Mutating an antibody Fv against mannose-6-phosphate isomerase

The target is mannose-6-phosphate isomerase: MKNDNFRTALWTGKFLQLTLMSIEDEIGVEMHPNLDQFIRLEQGEGIIMMGDSRDNLNFRRKVRDAYAIIIPAGIWHNLINTGREPIKLYSIYAPPQHPWGTVHETREDAEENH

The starting Fv, numbered sequentially along each chain: VH: EVQLVESGGGLVQPGGSLRLSCAASGFKFSNYGIHWVRQAPGKGLEWVAGIQGFSGKTYYADSVKGRFTISADTSKNTAYLQMNSLRAEDTAVYYCARNKYSTSSGLEYWGQGTLVTVSS VL: DIQMTQSPSSLSASVGDRVTITCRASQDINMDLAWYQQKPGKAPKLLISWADILQSGVPSRFSGSGSGTDFTLTISSLQPEDFATYYCQQFVNYPWTFGQGTKVEIK

The predicted pose of the binder on its target:
Amino acid sequence: MKNDNFRTALWTGKFLQLTLMSIEDEIGVEMHPNLDQFIRLEQGEGIIMMGDSRDNLNFRRKVRDAYAIIIPAGIWHNLINTGREPIKLYSIYAPPQHPWGTVHETREDAEENH
Amino acid sequence: EVQLVESGGGLVQPGGSLRLSCAASGFKFSNYGIHWVRQAPGKGLEWVAGIQGFSGKTYYADSVKGRFTISADTSKNTAYLQMNSLRAEDTAVYYCARNKYSTSSGLEYWGQGTLVTVSS
Amino acid sequence: DIQMTQSPSSLSASVGDRVTITCRASQDINMDLAWYQQKPGKAPKLLISWADILQSGVPSRFSGSGSGTDFTLTISSLQPEDFATYYCQQFVNYPWTFGQGTKVEIK
Repeated sequence: MKNDNFRTALWTGKFLQLTLMSIEDEIGVEMHPNLDQFIRLEQGEGIIMMGDSRDNLNFRRKVRDAYAIIIPAGIWHNLINTGREPIKLYSIYAPPQHPWGTVHETREDAEENH
Repeated sequence: EVQLVESGGGLVQPGGSLRLSCAASGFKFSNYGIHWVRQAPGKGLEWVAGIQGFSGKTYYADSVKGRFTISADTSKNTAYLQMNSLRAEDTAVYYCARNKYSTSSGLEYWGQGTLVTVSS
Repeated sequence: DIQMTQSPSSLSASVGDRVTITCRASQDINMDLAWYQQKPGKAPKLLISWADILQSGVPSRFSGSGSGTDFTLTISSLQPEDFATYYCQQFVNYPWTFGQGTKVEIK
């Protein structure tokens, strides 16, 4: 795990984007209407939450290293870190979500996305 | 550092009105829910009202519905509880509190509380 | 509305005892249950969220278990500072509701 940033867009192609993430507390509630997202946890433990609205993430499952998560387009989601160490994961967006070369050092940086 | 500071409590006669404030710092209001929880003297905790920061949706306990209004001013990072038609049973310490995470969760951050006394 | 019922209403125990408090929901709340500790004159402190996730800074002698309708808070070895009232709370549906509380007295 060579990434300590909240998000690093490691590679961006025409159809896929690979990002690395390090999660101290949570990803934060978000939804991507026009892409699917794959997540693989490489380190740590947490709770994945999904639902049809920002206010009701009623699908909730404990996850840990070696777990994979598929988030379909239009599904609200969050990942909560419940362990003592940062969650390390990689994510694939199809198609790409973030500008080429994006780096967010902290979750707050990602939220301030200006 | 997340901080919540309540103000506006005091003595009021039955049928009167009072407005509580919850000044928040250390987080963006639009990312979290703010809740009011009260505790009558010698009694347990009662959730009173909540506002979701992103949507602005509001929710109320049946005991206060129609009499209390929760609101927020994001420019001042402050939530309010407008209490009308107050009754003796509304006498309590009122806490404002925030979810720990941006999704529904337990309430991690609490103010110190403000006392509301409804008495003739 | 979802009713939360705690048992017992109060208990007395000695330092070092294992203490168990139960909380029952009137309908399925999945794992959306929190436990709080409240000492006299203080705001409540979150101990556990999502039934069994211990919060940062909370001693490991505290643990939670359960899902659905039946939940348990356990203190594995009671300490003098654990004298307090404990509340469970559901956060699955509005209005959110608390249990009536369990007062733990050290004897």

Every structure and every effect on binding described here comes from computation, not experiment.

Round 1. The mutations are heavy-chain F54Y and T103S and light-chain Q55E. F54 rests against target R54, T103 sits among target V29, M49, L57 and N78, and Q55 makes no lasting contact. Binding-wise, the variant is predicted to be improved, and it becomes the running best. S103 keeps M49 and hydrogen-bonds to N78, Y54 stays on R54, and E55 grazes target R84. The new hydrogen bond may help, though the three mutations share the credit.

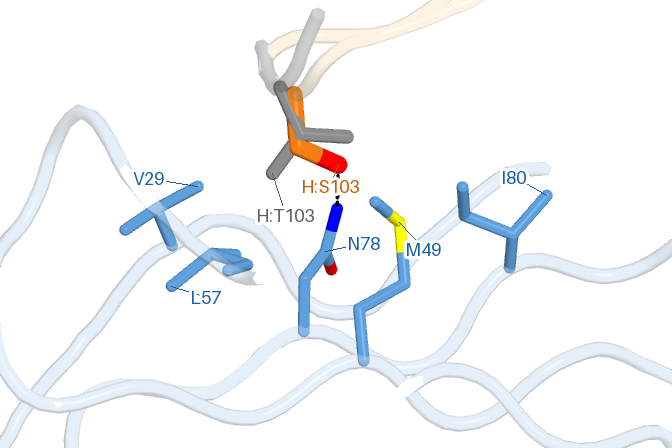
Heavy-chain T103S, with the old side chain gray, the new one orange, and target V29, M49, L57 and N78 blue. The close-ups each come from a single predicted structure, whose polar contacts are dashed; the discussion ignores those that don't recur across predictions.

Round 2. Heavy-chain Q52H and S102T come with light-chain V92Y. Q52 lies against target D55, S102 hydrogen-bonds to target E26, and V92 has no stable partner. This variant is flagged as probably tighter than the running best in the model, and all three mutations carry forward. H52 adds a hydrogen bond to D55. T102 keeps the E26 bonds, packs against that residue and gains a backbone bond to target R54. Y92 brushes target R60, whose backbone now bonds to light-chain N30. Fuller engagement of the two acidic loop residues plausibly contributes.

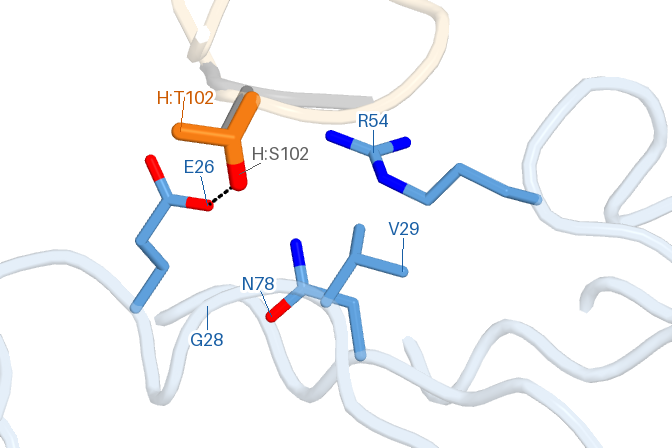
Heavy-chain S102T beside target E26, V29 and R54.

Round 3. Heavy-chain Y54F is paired with light-chain D32V. Y54 touches target R54 and D55, and D32 forms a salt bridge with target R60. Benchmarked against the running best, the variant ranks far lower for predicted binding. F54 retains only R54, V32 meets R60 without a countercharge, and the light-chain N30 bond disappears. Removing polar groups beside two charged patches is the likely cost.

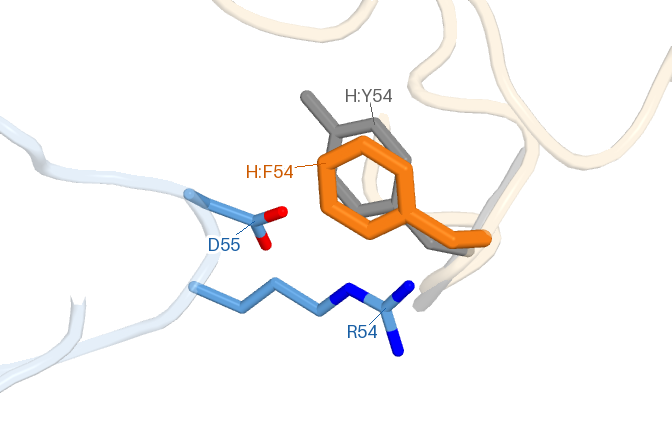
Heavy-chain Y54F with target R54 and D55.

Round 4. Heavy-chain S104T joins light-chain D32V and Y92F. S104 skims target M49 and R60, while D32 pairs with R60 and Y92 just reaches it. The mutations are predicted to compromise affinity. T104 grazes only M49. V32 and F92 both lean on R60, but it loses the salt bridge and its hydrogen bonds with light-chain N30 and F91. Nonpolar contact seems a poor substitute for that network.

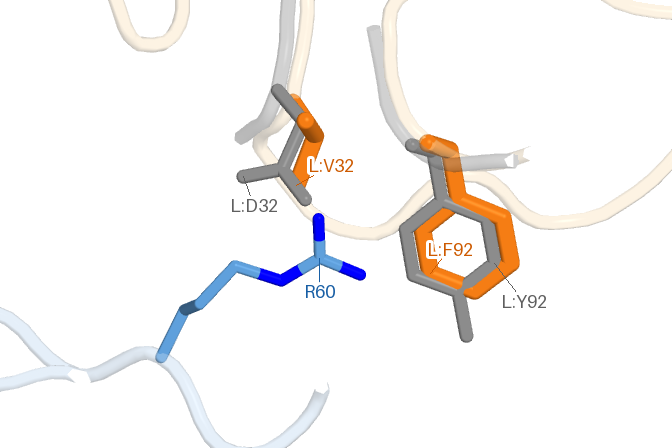
Light-chain D32V and Y92F around target R60.

Round 5. This round combines heavy-chain S103T with light-chain N30D and M31F. S103 bonds to target N78, N30 bonds to the backbone of target R60, and M31 touches target I47, R61 and K62. Modelled binding is impaired. T103 trades its hydrogen bond for wider packing, D30 hardly reaches R60, and F31 contacts only K62. The lost hydrogen bonds may be responsible, but no mutation is tested alone.

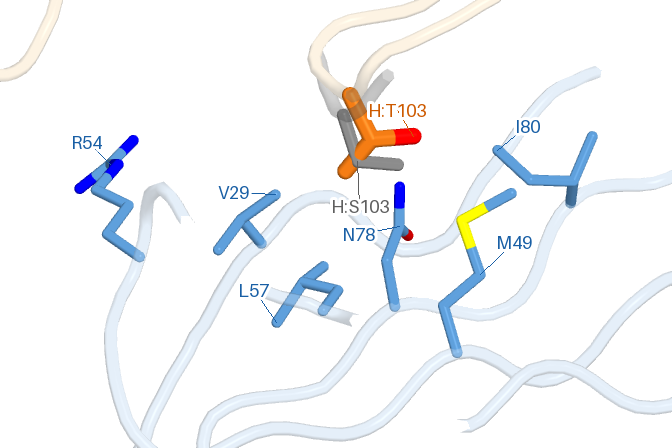
Heavy-chain S103T among target V29, M49, L57 and N78.

Round 6. Heavy-chain H52Q, T102S and S103T restore three starting residues. The current ones hydrogen-bond to target D55, E26 and N78, respectively. The prediction flags this variant as probably much looser than the running best. Q52 only grazes D55, S102 holds E26 but lets go of target R54, and T103 lacks the N78 bond. Light-chain N30 and F91 also lose their bonds to target R60, suggesting that these heavy-chain residues together help seat both chains.

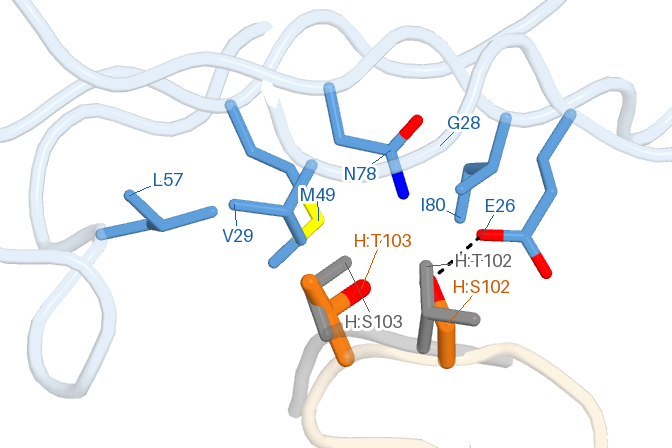
Heavy-chain S103T and T102S near target E26, M49, L57 and N78.

Round 7. The mutations are heavy-chain Y54E, T102H and S103L. Y54 lies on target R54 and D55, T102 grips target E26, and S103 meets target M49 and N78. Against the running best, the variant ranks far lower for computed binding. E54 forms a salt bridge with R54 and H102 still bonds to E26, but the backbone bonds at 102 vanish and L103 leaves M49 and N78. The larger side chains probably displace this stretch of CDR-H3.

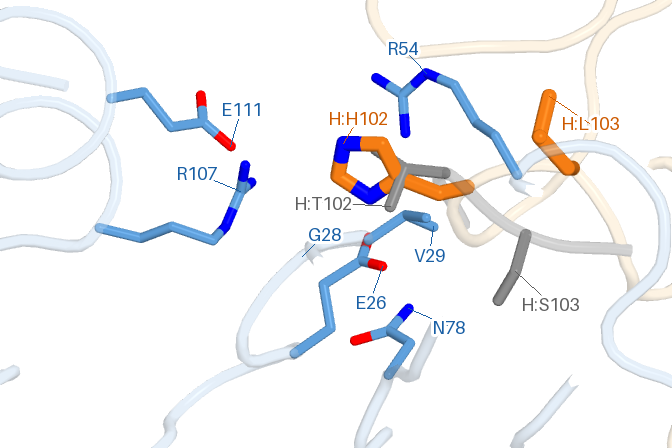
Heavy-chain T102H and S103L with target E26, V29, R54 and N78.

Round 8. Heavy-chain S103F accompanies light-chain L54Q and Y92W. S103 bonds to target N78, while L54 and Y92 lightly touch target R84 and R60, respectively. The set is expected to compromise affinity severely. F103 packs against target V29, M49 and I80, Q54 bonds to R84, and W92 rests on R60. However, the N78 bond goes, as do those from heavy-chain S55 and light-chain N30. A ring at 103 may fit only by disturbing polar contacts elsewhere.

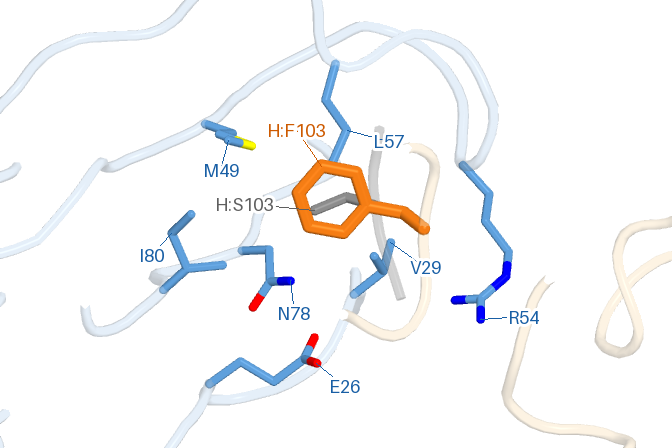
Heavy-chain S103F among target V29, M49, N78 and I80.

Round 9. Heavy-chain T102S and S104T come with light-chain W50Y. T102 engages target E26 and R54, S104 is marginal, and W50 covers target I47, M49 and R60. In binding terms, the variant is predicted to be impaired. S102 gains a bond to the backbone of target V29 but loses R54 and the packing on E26. T104 stays marginal, and Y50 exchanges R60 for target I80. The smaller residues at 102 and 50 may fill their sites less well.

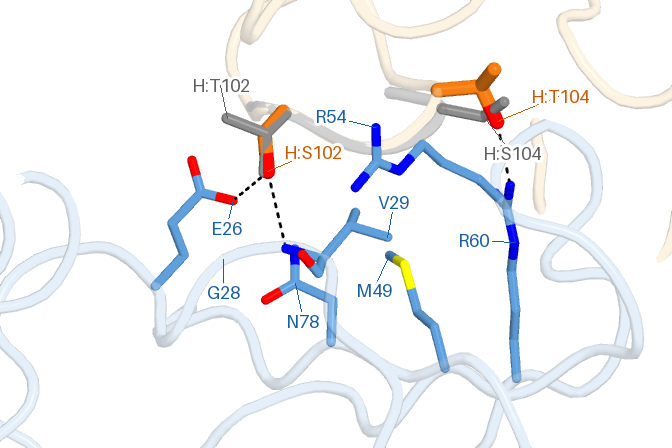
Heavy-chain T102S and S104T beside target E26, V29, M49 and R60.

Round 10. This round tests heavy-chain S55H, Y101M and T102N. S55 bonds to target D55 and T102 to target E26, while Y101 lies across E26 and target I80 and bonds to the backbone of target N81. The variant is flagged as probably far looser than the running best in the model. No reliable bound arrangement emerges, so contacts cannot explain the result.

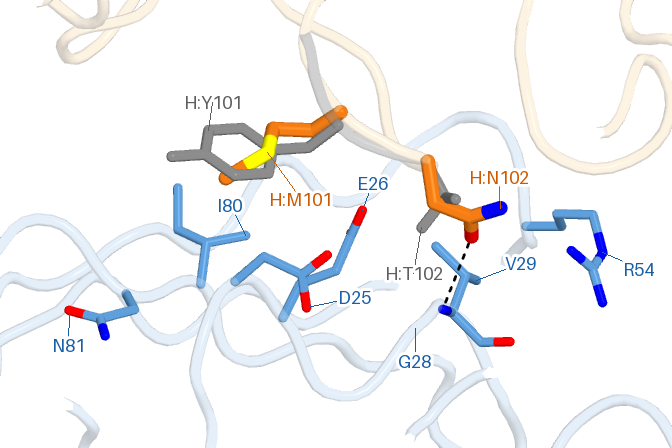
Heavy-chain T102N and Y101M with target D25, E26, I80 and N81.

Round 11. Heavy-chain T102Y and S103V join light-chain Y92T. T102 bonds to target E26, S103 bonds to target N78, and Y92 skims target R60. Compared with the running best, the variant ranks much lower for predicted binding. Y102 moves to target R54 and D55, V103 moves to D55 and target L57, and T92 remains peripheral. Abandoning E26 and N78 probably outweighs the new contacts.

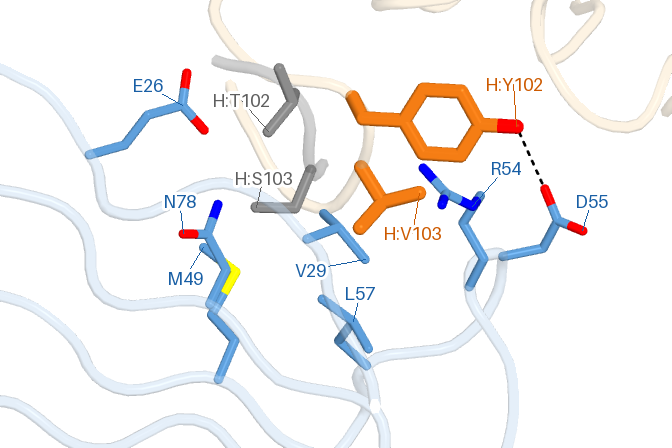
Heavy-chain T102Y and S103V near target E26, R54, D55 and N78.

Round 12. The mutations are heavy-chain S55K and light-chain S56F and F91L. S55 bonds to target D55, S56 has no regular partner, and the F91 backbone bonds to target R60. Together they sharply compromise predicted affinity. Neither K55 nor F56 settles on the target, L91 loses the R60 bond, and heavy-chain H52 loses its D55 bond. A long, positive side chain apparently cannot replace serine's short hydrogen bond, even beside an aspartate.

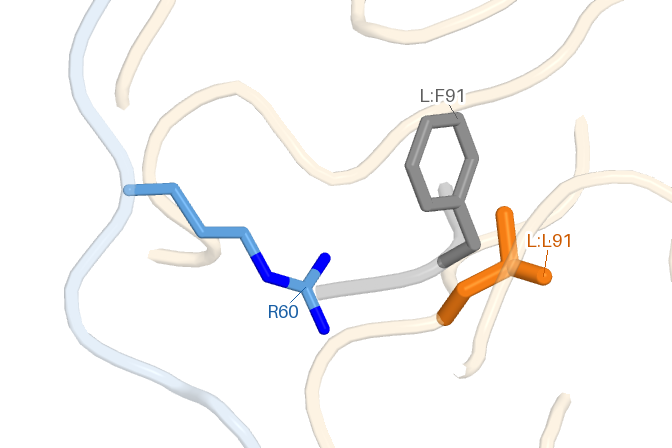
Light-chain F91L beside target R60.

Round 13. Heavy-chain G33A is paired with light-chain M31F. G33 makes no lasting contact, and M31 touches target I47, R61 and K62. Binding-wise, the variant is computed to be improved, and it becomes the running best. F31 keeps those partners and adds target R60, while light-chain W50 shifts from R60 to target I80. The flat ring may cover this strand better, although it does not with its round 5 companions. A33 stays off the target but could contribute by stiffening its loop.

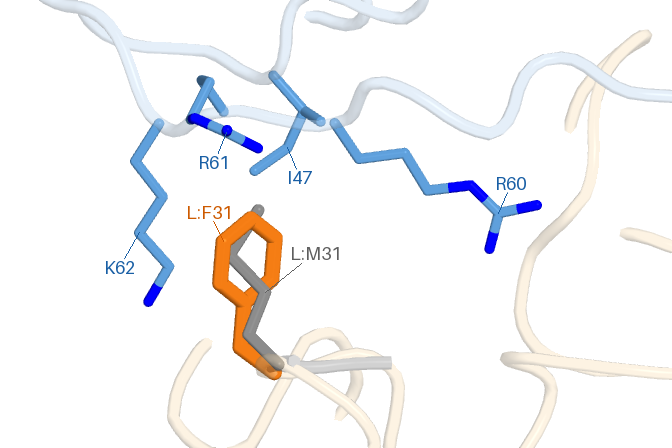
Light-chain M31F with target I47, R60, R61 and K62.

Round 14. Heavy-chain S104D comes with light-chain D32V. S104 grazes target M49 and R60, and D32 pairs with R60. The prediction flags this variant as probably indistinguishable from the running best, which stays. D104 makes only faint contacts. The salt bridge and the light-chain N30 bond go, while the backbone of light-chain Y92 gains a bond to R60. These contacts do not clearly explain the tie.

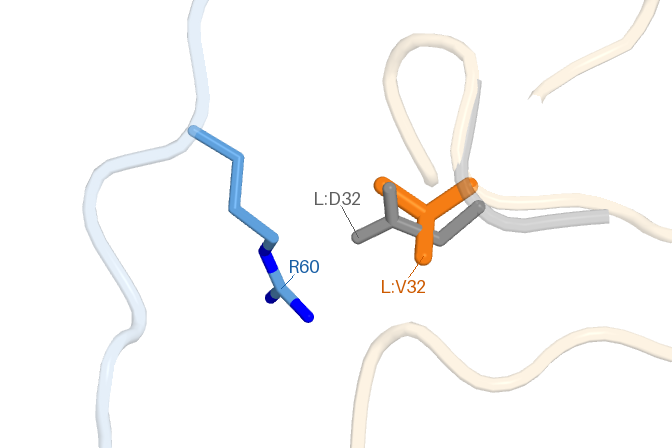
Light-chain D32V next to target R60.

Round 15. Heavy-chain K57T accompanies light-chain I53V. K57 rests against target D55, and I53 against target T82. Benchmarked against the running best, the variant ranks about equally for predicted binding and is not adopted. T57 adds a hydrogen bond to D55, and V53 keeps T82. Both positions seem to accept a shorter side chain that preserves the contact.

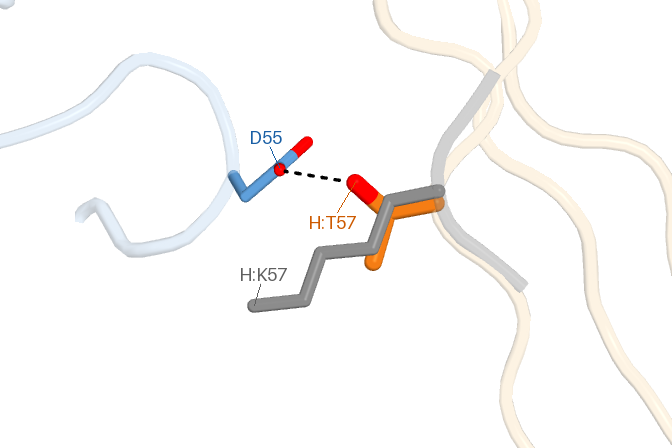
Heavy-chain K57T beside target D55.

Round 16. Heavy-chain K57T is combined with light-chain D32V, changing partners of target D55 and R60, respectively. The pair is predicted to compromise affinity. T57 bonds to D55, but the R60 salt bridge, the light-chain N30 bond and light-chain contacts with target I47 and I80 are lost. Given round 15, D32V is the likelier cause. The light-chain Y92 backbone bond reappears, so it alone cannot account for the tie in round 14.

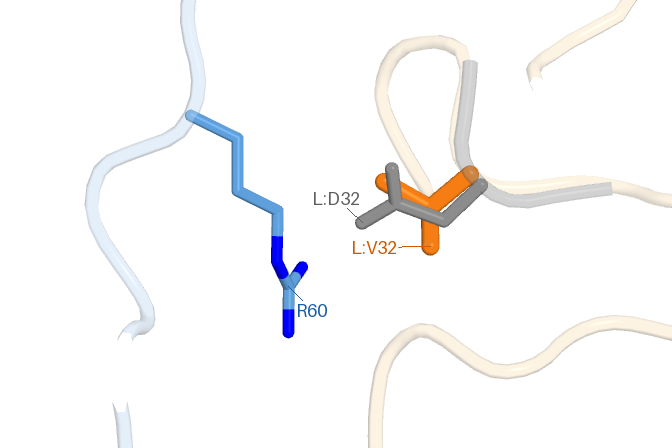
Light-chain D32V with target R60.

Round 17. Heavy-chain S55R joins light-chain N30Y and W50D. S55 bonds to target D55, N30 bonds to the backbone of target R60, and W50 covers target I47, M49 and I80. Modelled binding is greatly impaired. R55 finds no steady partner, and Y30 only brushes target R61. D50 forms a salt bridge with R60 but uncovers M49 and I80. That charge pair probably cannot repay the lost hydrophobic cover and hydrogen bonds.

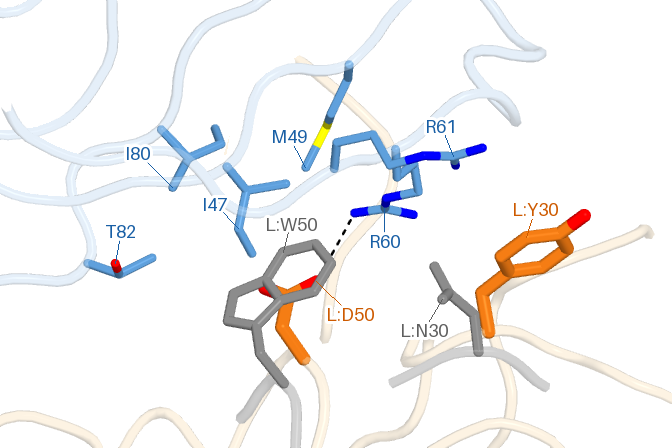
Light-chain W50D and N30Y near target I47, M49, R60, R61 and I80.

The overall best is the round 13 design, which has a confidently modelled interface and is predicted to bind far better than the start. It carries heavy-chain G33A, Q52H, F54Y, S102T and T103S, and light-chain M31F, Q55E and V92Y.

Its sequence is: VH: EVQLVESGGGLVQPGGSLRLSCAASGFKFSNYAIHWVRQAPGKGLEWVAGIHGYSGKTYYADSVKGRFTISADTSKNTAYLQMNSLRAEDTAVYYCARNKYTSSSGLEYWGQGTLVTVSS VL: DIQMTQSPSSLSASVGDRVTITCRASQDINFDLAWYQQKPGKAPKLLISWADILESGVPSRFSGSGSGTDFTLTISSLQPEDFATYYCQQFYNYPWTFGQGTKVEIK

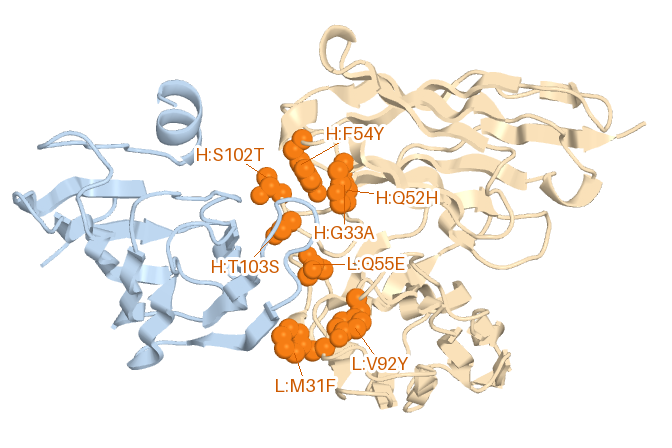
The final complex, with the target pale blue, the binder pale orange and side chains that differ from the start as orange spheres.

On the heavy chain, the predictions favor small hydroxyl side chains in CDR-H3: T102 for target E26 and S103 for target N78, beside aromatic Y101 on target I80. They favor short hydrogen-bonding partners, H52 and S55, around target D55, with Y54 lying against target R54.

On the light chain, they favor aromatic cover, with W50 over target I47, M49 and I80 and F31 along target R60 to K62. Acidic D32 and D52 pair with target R60 and K62, though D52 is never varied, and N30 and the F91 backbone add hydrogen bonds to R60. Heavy-chain 57 and light-chain 53 appear to tolerate modest changes.

Because every mutation is tested in company, these individual preferences are inferences. The predictions argue against bulky residues at heavy-chain 102 and 103, long basic ones at heavy-chain 55 and smaller ones at light-chain 50. In most combinations, they also argue against giving up the charge of light-chain D32.